User: The target is a Cu-Zn superoxide dismutase from Bacillota.

Target sequence: MLDLNRIFSHRPEAAATISGAPGYERLQGQVLFYPASGGTVVVAQLQGLPGDGFFGLHLHQGGACRTVLEPFDGAGDHWGLPGQRHPGHLGDLPVLLSENGRAWSAVWTGRFLPSQARGHTVIVHRMADDYRSQPAGDAGARIGCGVIW

Starting minibinder: MKKEIKEWKVVINKDGKIYVKEALKVEKLSDKNYKVYFEDLDGEKRTAYVILDDDGQLQYQYFDKGASFSILAIVE

Advisor: All structures and outcomes here are computed predictions, with no experimental check.

User: The first candidate carries Glu7→Arg + Leu58→Trp in the binder. Glu7 touches target Met1 and Leu2, hydrogen bonding to the Leu2 backbone, and Leu58 rests on target Pro94. What happens?

Advisor: Predicted affinity is far lower, and the binder has no reliable placement. Reversing the charge at 7 or crowding Pro94 with tryptophan could be responsible. The starting design remains the current lead.

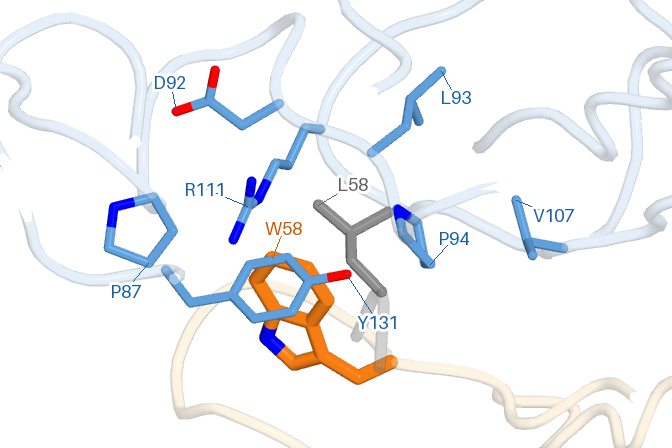
Leu58→Trp near target Pro87, Pro94 and Tyr131, with the old side chain gray, the new one orange and target residues blue. Throughout, dashed lines are the polar contacts of just the one model drawn; some don't hold up in repeat predictions, and the text doesn't count them.

User: What about Glu22→Ile? The glutamate only grazes target Met1.

Advisor: This is predicted to destabilize the complex severely, leaving no dependable binding arrangement. So faint a contact doesn't explain that, though a greasy residue may be ill suited to a largely exposed position.

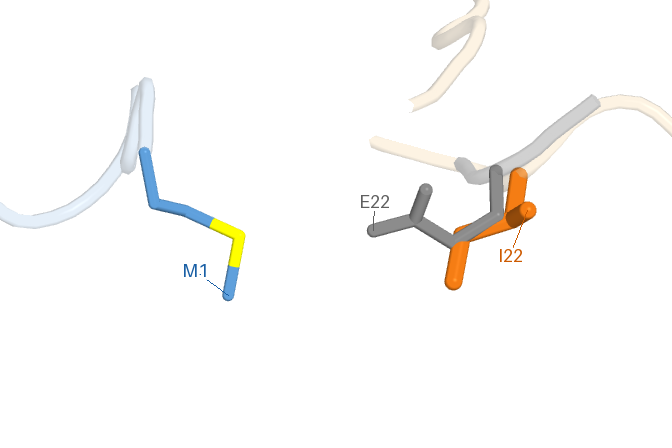
Glu22→Ile beside target Met1.

User: And Leu58→Ile + Ile74→Phe? Leu58 meets target Pro94, while Ile74 lies against target Leu2 and Trp108.

Advisor: Predicted affinity is about the same, so neither is kept. Ile58 retreats from Pro94, Phe74 adds target Leu4 and Val41 to its neighbors, and binder Glu7 stops packing against Leu2. The gains and losses may cancel.

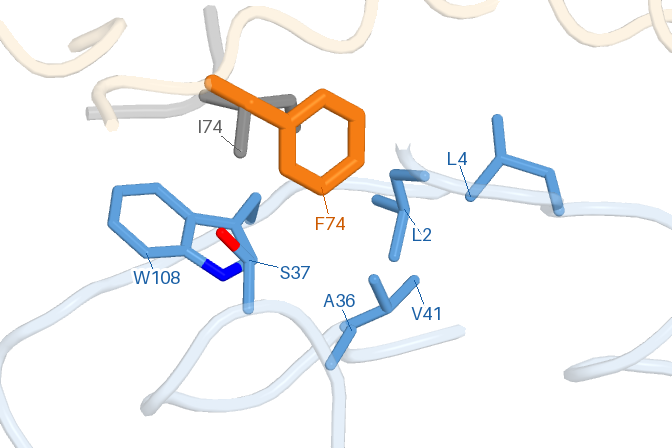
Ile74→Phe among target Leu2, Leu4, Val41 and Trp108.

User: How does Glu7→Gln + Ser70→Gln fare? Glu7 hydrogen bonds to the backbone of target Leu2, and Ser70 sits against target Ala106, bonding to its backbone.

Advisor: It is expected to be a much weaker binder, with no trustworthy docked structure. Glutamine may be too long to replace a serine so close to the target's strand, but the mutation at 7 could also contribute.

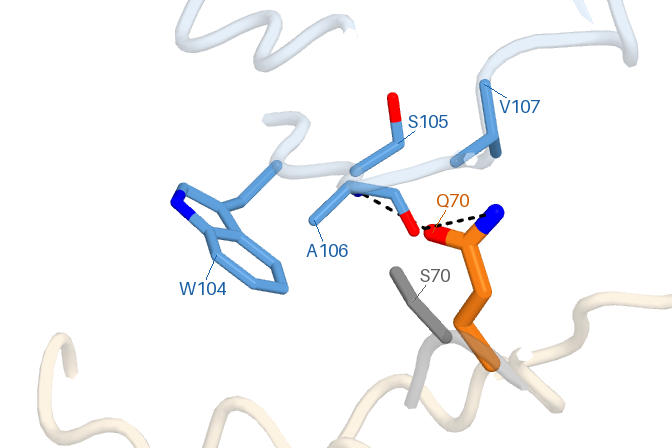
Ser70→Gln by the target strand from Trp104 to Val107.

User: Consider Leu58→Phe + Tyr62→Phe. Leu58 contacts target Pro94, and Tyr62 brushes target Leu97.

Advisor: The complex is predicted to be about as stable as before, and the current lead stays. Phe58 trades Pro94 for target Pro87 and Tyr131, while Phe62 still brushes Leu97. Binder Gln57 gains target Arg111, and binder Leu72 loses target Trp108. This looks like an even exchange of contacts.

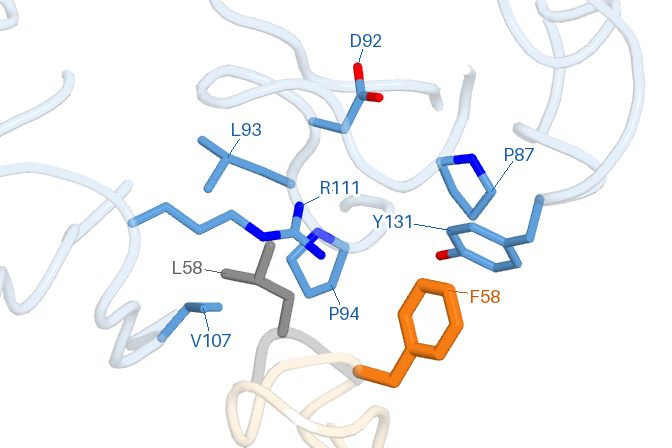
Leu58→Phe near target Pro87, Pro94 and Tyr131.

User: What does Ala73→Leu do? The alanine makes only glancing contact with target Trp108.

Advisor: It is predicted to stabilize the complex and becomes the current lead. The contacts don't explain why: Leu73 hardly reaches Trp108 either, and binder Glu7 loses both its packing and its hydrogen bond with target Leu2. Leucine suits a strand better than alanine, so it may steady the binder itself.

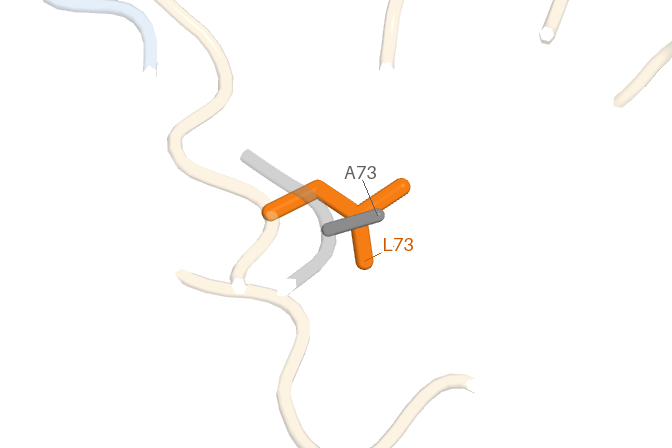
Ala73→Leu, with no target residue near enough to be drawn.

User: Now Ser70→Leu. In the current lead, the serine nestles against target Trp104, Ser105 and Ala106 and hydrogen bonds to the Ala106 backbone.

Advisor: Predicted affinity drops sharply, and no convincing complex forms. Leucine is larger and has no hydroxyl to make that bond. Together with the earlier glutamine candidate, this suggests a tight site that needs a small polar side chain.

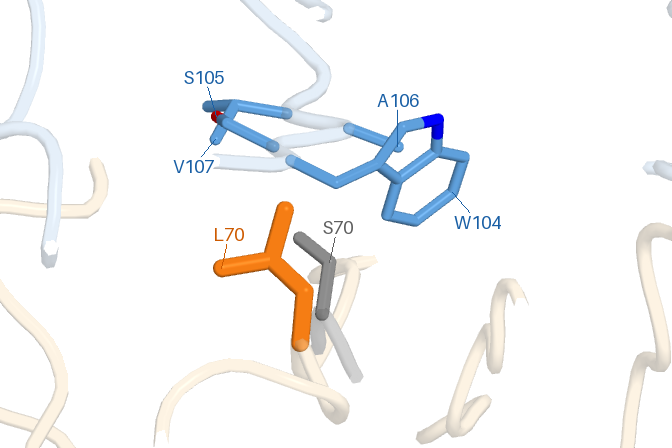
Ser70→Leu facing target Trp104, Ser105, Ala106 and Val107.

User: What about Gly66→Val + Phe69→Ser? Gly66 skims target Leu97, Glu99 and Trp104, and Phe69 also skims Trp104.

Advisor: This is expected to be a weaker binder and is set aside. Both positions stay marginal, with Val66 no longer reaching Trp104. Binder Leu58 and Leu72 gain target Val107 and Ala106 respectively, while binder Gln57 loses target Trp108. The contacts give no clear cause, though branched valine may strain the loop.

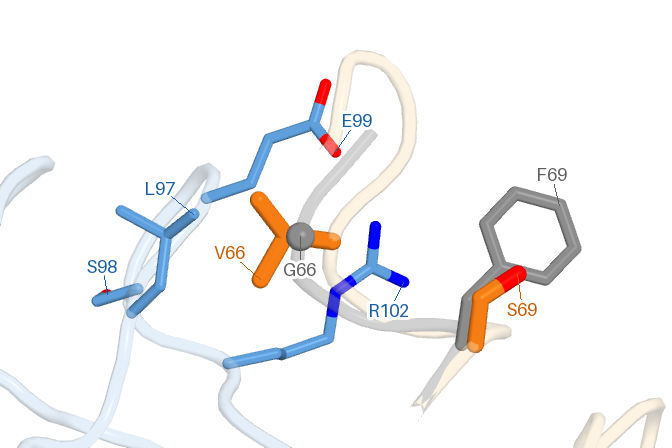
Gly66→Val + Phe69→Ser near target Leu97, Ser98, Glu99 and Arg102.

User: And Val11→Phe + Asp55→Trp? Val11 lies against target Trp104 and Ala106, and Asp55 forms a salt bridge with target Arg111.

Advisor: The pair is predicted to destabilize the complex greatly, and the binder's position becomes uncertain. Tryptophan cannot make the salt bridge, and phenylalanine may overfill the space beside Trp104. Either might be enough.

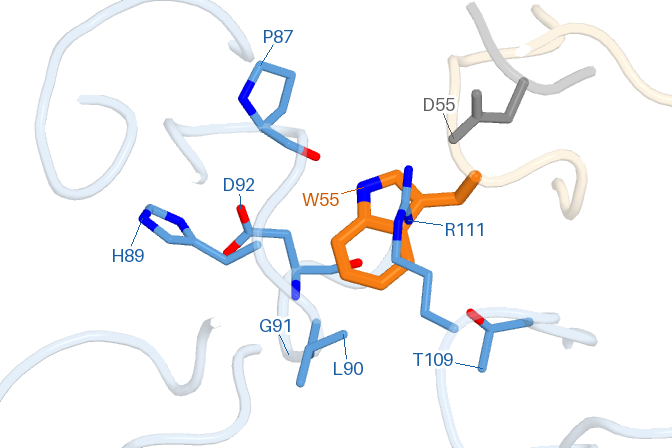
Asp55→Trp near target His89, Asp92 and Arg111, with the candidate overlaid on the earlier design's pose.

User: Take Lys9→Tyr + Ser68→Gly. Lys9 leans on target Leu4, and Ser68 now only grazes target Trp104.

Advisor: Predicted affinity is higher, and both mutations enter the current lead. Tyr9 keeps the Leu4 contact and Gly68 still grazes Trp104, while binder Tyr62 loses its packing with target Leu97. An aromatic ring may cover leucine better than lysine does, or glycine may relax the loop. This candidate can't separate the two.

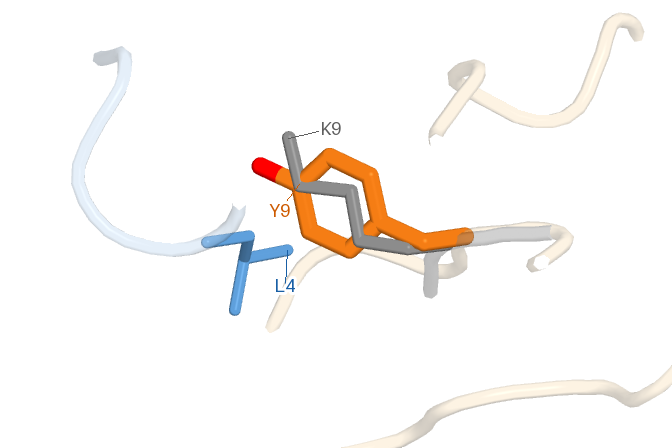
Lys9→Tyr against target Leu4.

User: How about Gln59→Leu + Gly66→Lys? Gln59 rests on target Tyr131 and shares a backbone hydrogen bond with it, while Gly66 is just within reach of target Glu99.

Advisor: A weaker binder is expected, so the current lead stands. Leu59 keeps both Tyr131 interactions and adds target Pro87, while Lys66 only brushes target Leu97 and Glu99. Binder Leu58 and Ile74 gain target Val107 and Leu2 respectively, and binder Gln57 loses target Thr109. The added hydrophobic contact apparently doesn't make up for whatever is disturbed.

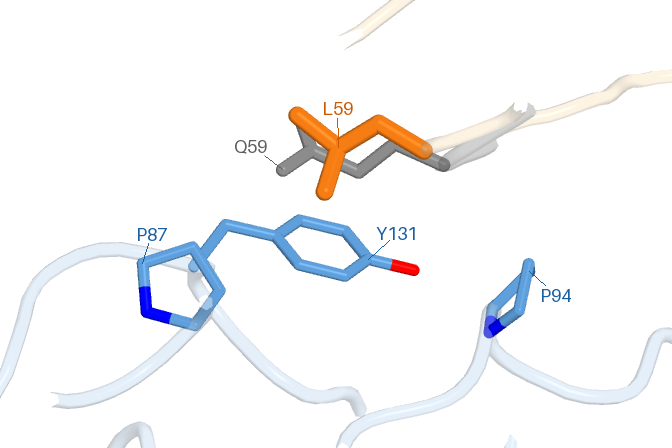
Gln59→Leu near target Pro87, Pro94 and Tyr131.

User: What happens with Asn13→Lys + Gln61→Asn? Asn13 touches target Trp104, and Gln61 lightly meets target Phe54, Ser105 and Val107.

Advisor: Predicted affinity is much lower, even though Lys13 keeps Trp104 and gains a hydrogen bond to target Gln45. The shorter Asn61 has no consistent contact with the target. Binder Leu58 gains Val107, but binder Gln57 loses target Trp108 and Thr109. Gln61 may fill useful space, or the lysine's charge may be poorly accommodated.

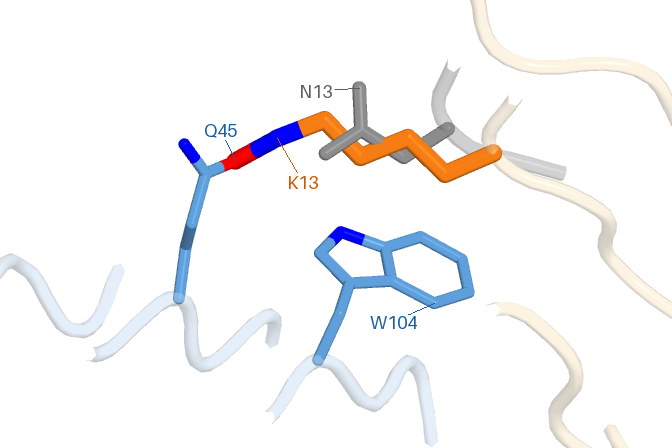
Asn13→Lys beside target Gln45 and Trp104.

User: And Gly66→Lys + Phe69→Gln? The old residues make faint contact with target Glu99 and Trp104, respectively.

Advisor: Predicted affinity is essentially unchanged, and neither is carried forward. Lys66 settles against target Leu97 and Glu99, Gln69 still grazes Trp104, and binder Ile74 gains target Leu2. Lysine complements the glutamate's charge, but any benefit may be small at this edge or offset by losing the phenylalanine.

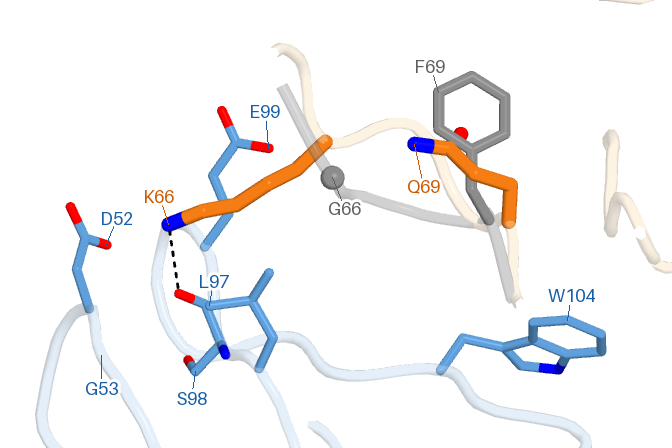
Gly66→Lys + Phe69→Gln near target Leu97, Glu99 and Trp104.

User: What about Gln59→Leu alone, replacing the glutamine that lies against target Tyr131 and shares a backbone bond with it?

Advisor: It is predicted to destabilize the complex, so this mutation could account for the earlier decline alongside Lys66. Again Leu59 keeps Tyr131 and adds target Pro87, and binder Leu58 gains target Val107. The contacts show no loss, but the site may prefer a polar side chain.

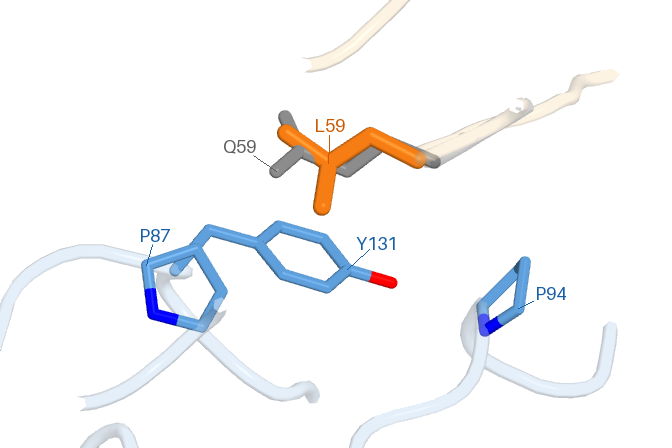
Gln59→Leu alone, by target Pro87, Pro94 and Tyr131.

User: Does Ile74→Leu matter? The isoleucine sits against target Trp108.

Advisor: This candidate is expected to bind about as well as the current lead, which stays. Leu74 keeps Trp108 and adds target Leu2. As the earlier phenylalanine also suggests, this patch seems to accept several hydrophobic shapes.

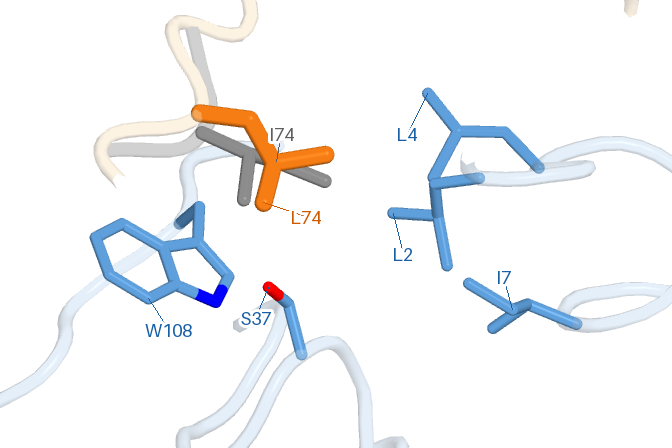
Ile74→Leu near target Leu2, Leu4 and Trp108.

User: And Ile12→Thr? The isoleucine has no lasting contact with the target.

Advisor: Predicted affinity holds steady, and the mutation isn't kept. Thr12 just grazes target Trp104. Threonine probably preserves the branched shape that suits a strand, at a position contributing little to the interface.

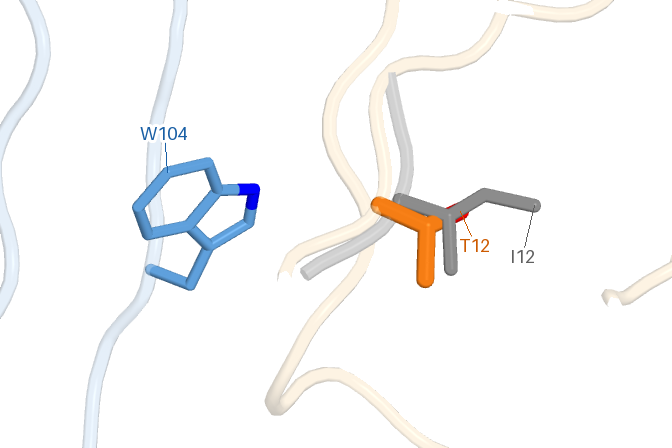
Ile12→Thr near target Trp104.

User: Consider Gln59→Thr + Gly66→Lys. Gln59 has its packing and backbone bond with target Tyr131, and Gly66 skims target Glu99.

Advisor: This is expected to be a stronger binder and becomes the current lead. Thr59 keeps both Tyr131 interactions and adds a backbone-to-backbone hydrogen bond with target Val95, while Lys66 lies against Glu99. Binder Tyr60 gains a hydrogen bond to the backbone of target Asp129, and binder Ile74 gains target Leu4 and Ser37. Binder Gln57 gives up target Trp108, Thr109 and Gly110.

A short, polar, strand-favoring threonine may let the backbones draw together. Lys66 brought no net gain in its other pairings, which hints at Thr59, but neither mutation appears alone.

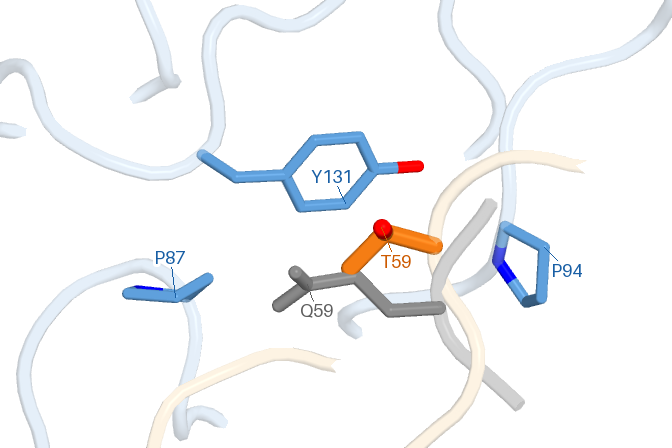
Gln59→Thr near target Pro87, Pro94 and Tyr131.

User: What does Tyr60→Ser do? The tyrosine touches target Phe54, Val95 and Tyr131 and hydrogen bonds to the Asp129 backbone.

Advisor: Predicted affinity is lower, so the tyrosine stays. Ser60 retains only a faint contact with Val95. Binder Leu72 gains target Leu4, and binder Ile74 loses target Ser37. Serine is probably too short either to fill the aromatic niche or to reach Asp129.

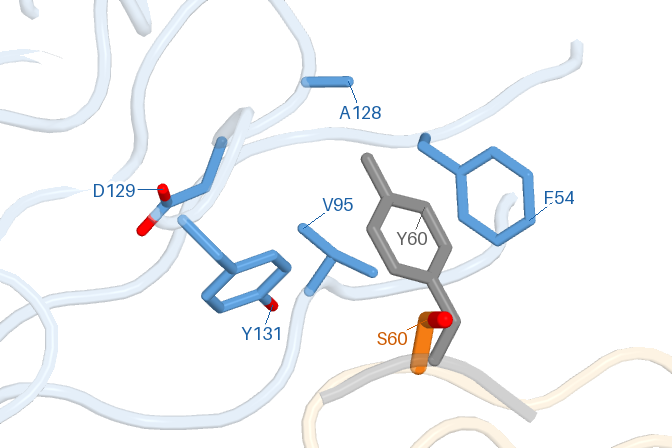
Tyr60→Ser among target Phe54, Val95, Asp129 and Tyr131.

User: Which design is best overall?

Advisor: It is the current lead, carrying Lys9→Tyr + Gln59→Thr + Gly66→Lys + Ser68→Gly + Ala73→Leu. Its predicted affinity is far higher than the starting design's, and its interface is modelled with confidence.

Final sequence: MKKEIKEWYVVINKDGKIYVKEALKVEKLSDKNYKVYFEDLDGEKRTAYVILDDDGQLTYQYFDKKAGFSILLIVE

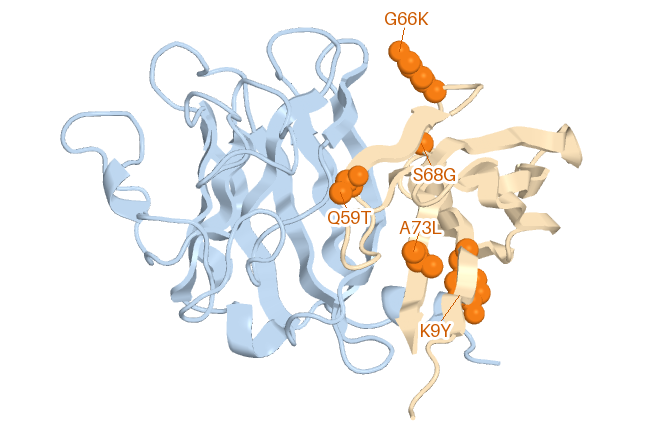
The whole final complex, with the target pale blue, the binder pale orange and side chains that differ from the start as orange spheres.

User: What does this target want from a binder?

Advisor: The predictions favor a broad hydrophobic face secured by hydrogen bonds to the target's backbone. Binder Tyr9, Val11, Ile18 and Val20 cover the patch formed by target Leu4, Phe8 and Trp104, and binder Leu72 and Ile74 flank target Trp108. Position 74 tolerates other hydrophobic residues, while 18, 20 and 72 are supported only by their modelled contacts.

Three binder positions look more particular. At 70, the predictions favor a small serine bonding to the target Ala106 backbone. At 60, they favor tyrosine, with its ring against target Phe54, Val95 and Tyr131 and a bond to Asp129. At 59, they favor a polar residue, with threonine in the best design alongside Lys66 near target Glu99. Binder Asp53 and Asp55 supply negative charge for target Arg111, and leucine is preferred to alanine at 73 despite little direct contact.

The predictions argue against larger side chains at 70, serine at 60, leucine at 59 and isoleucine at 22. They also suggest caution with bulk at 11 or 55 and with replacing Glu7, Asn13 or Gln61, although that evidence comes only from paired mutations. Extra contacts alone do not reliably raise predicted affinity.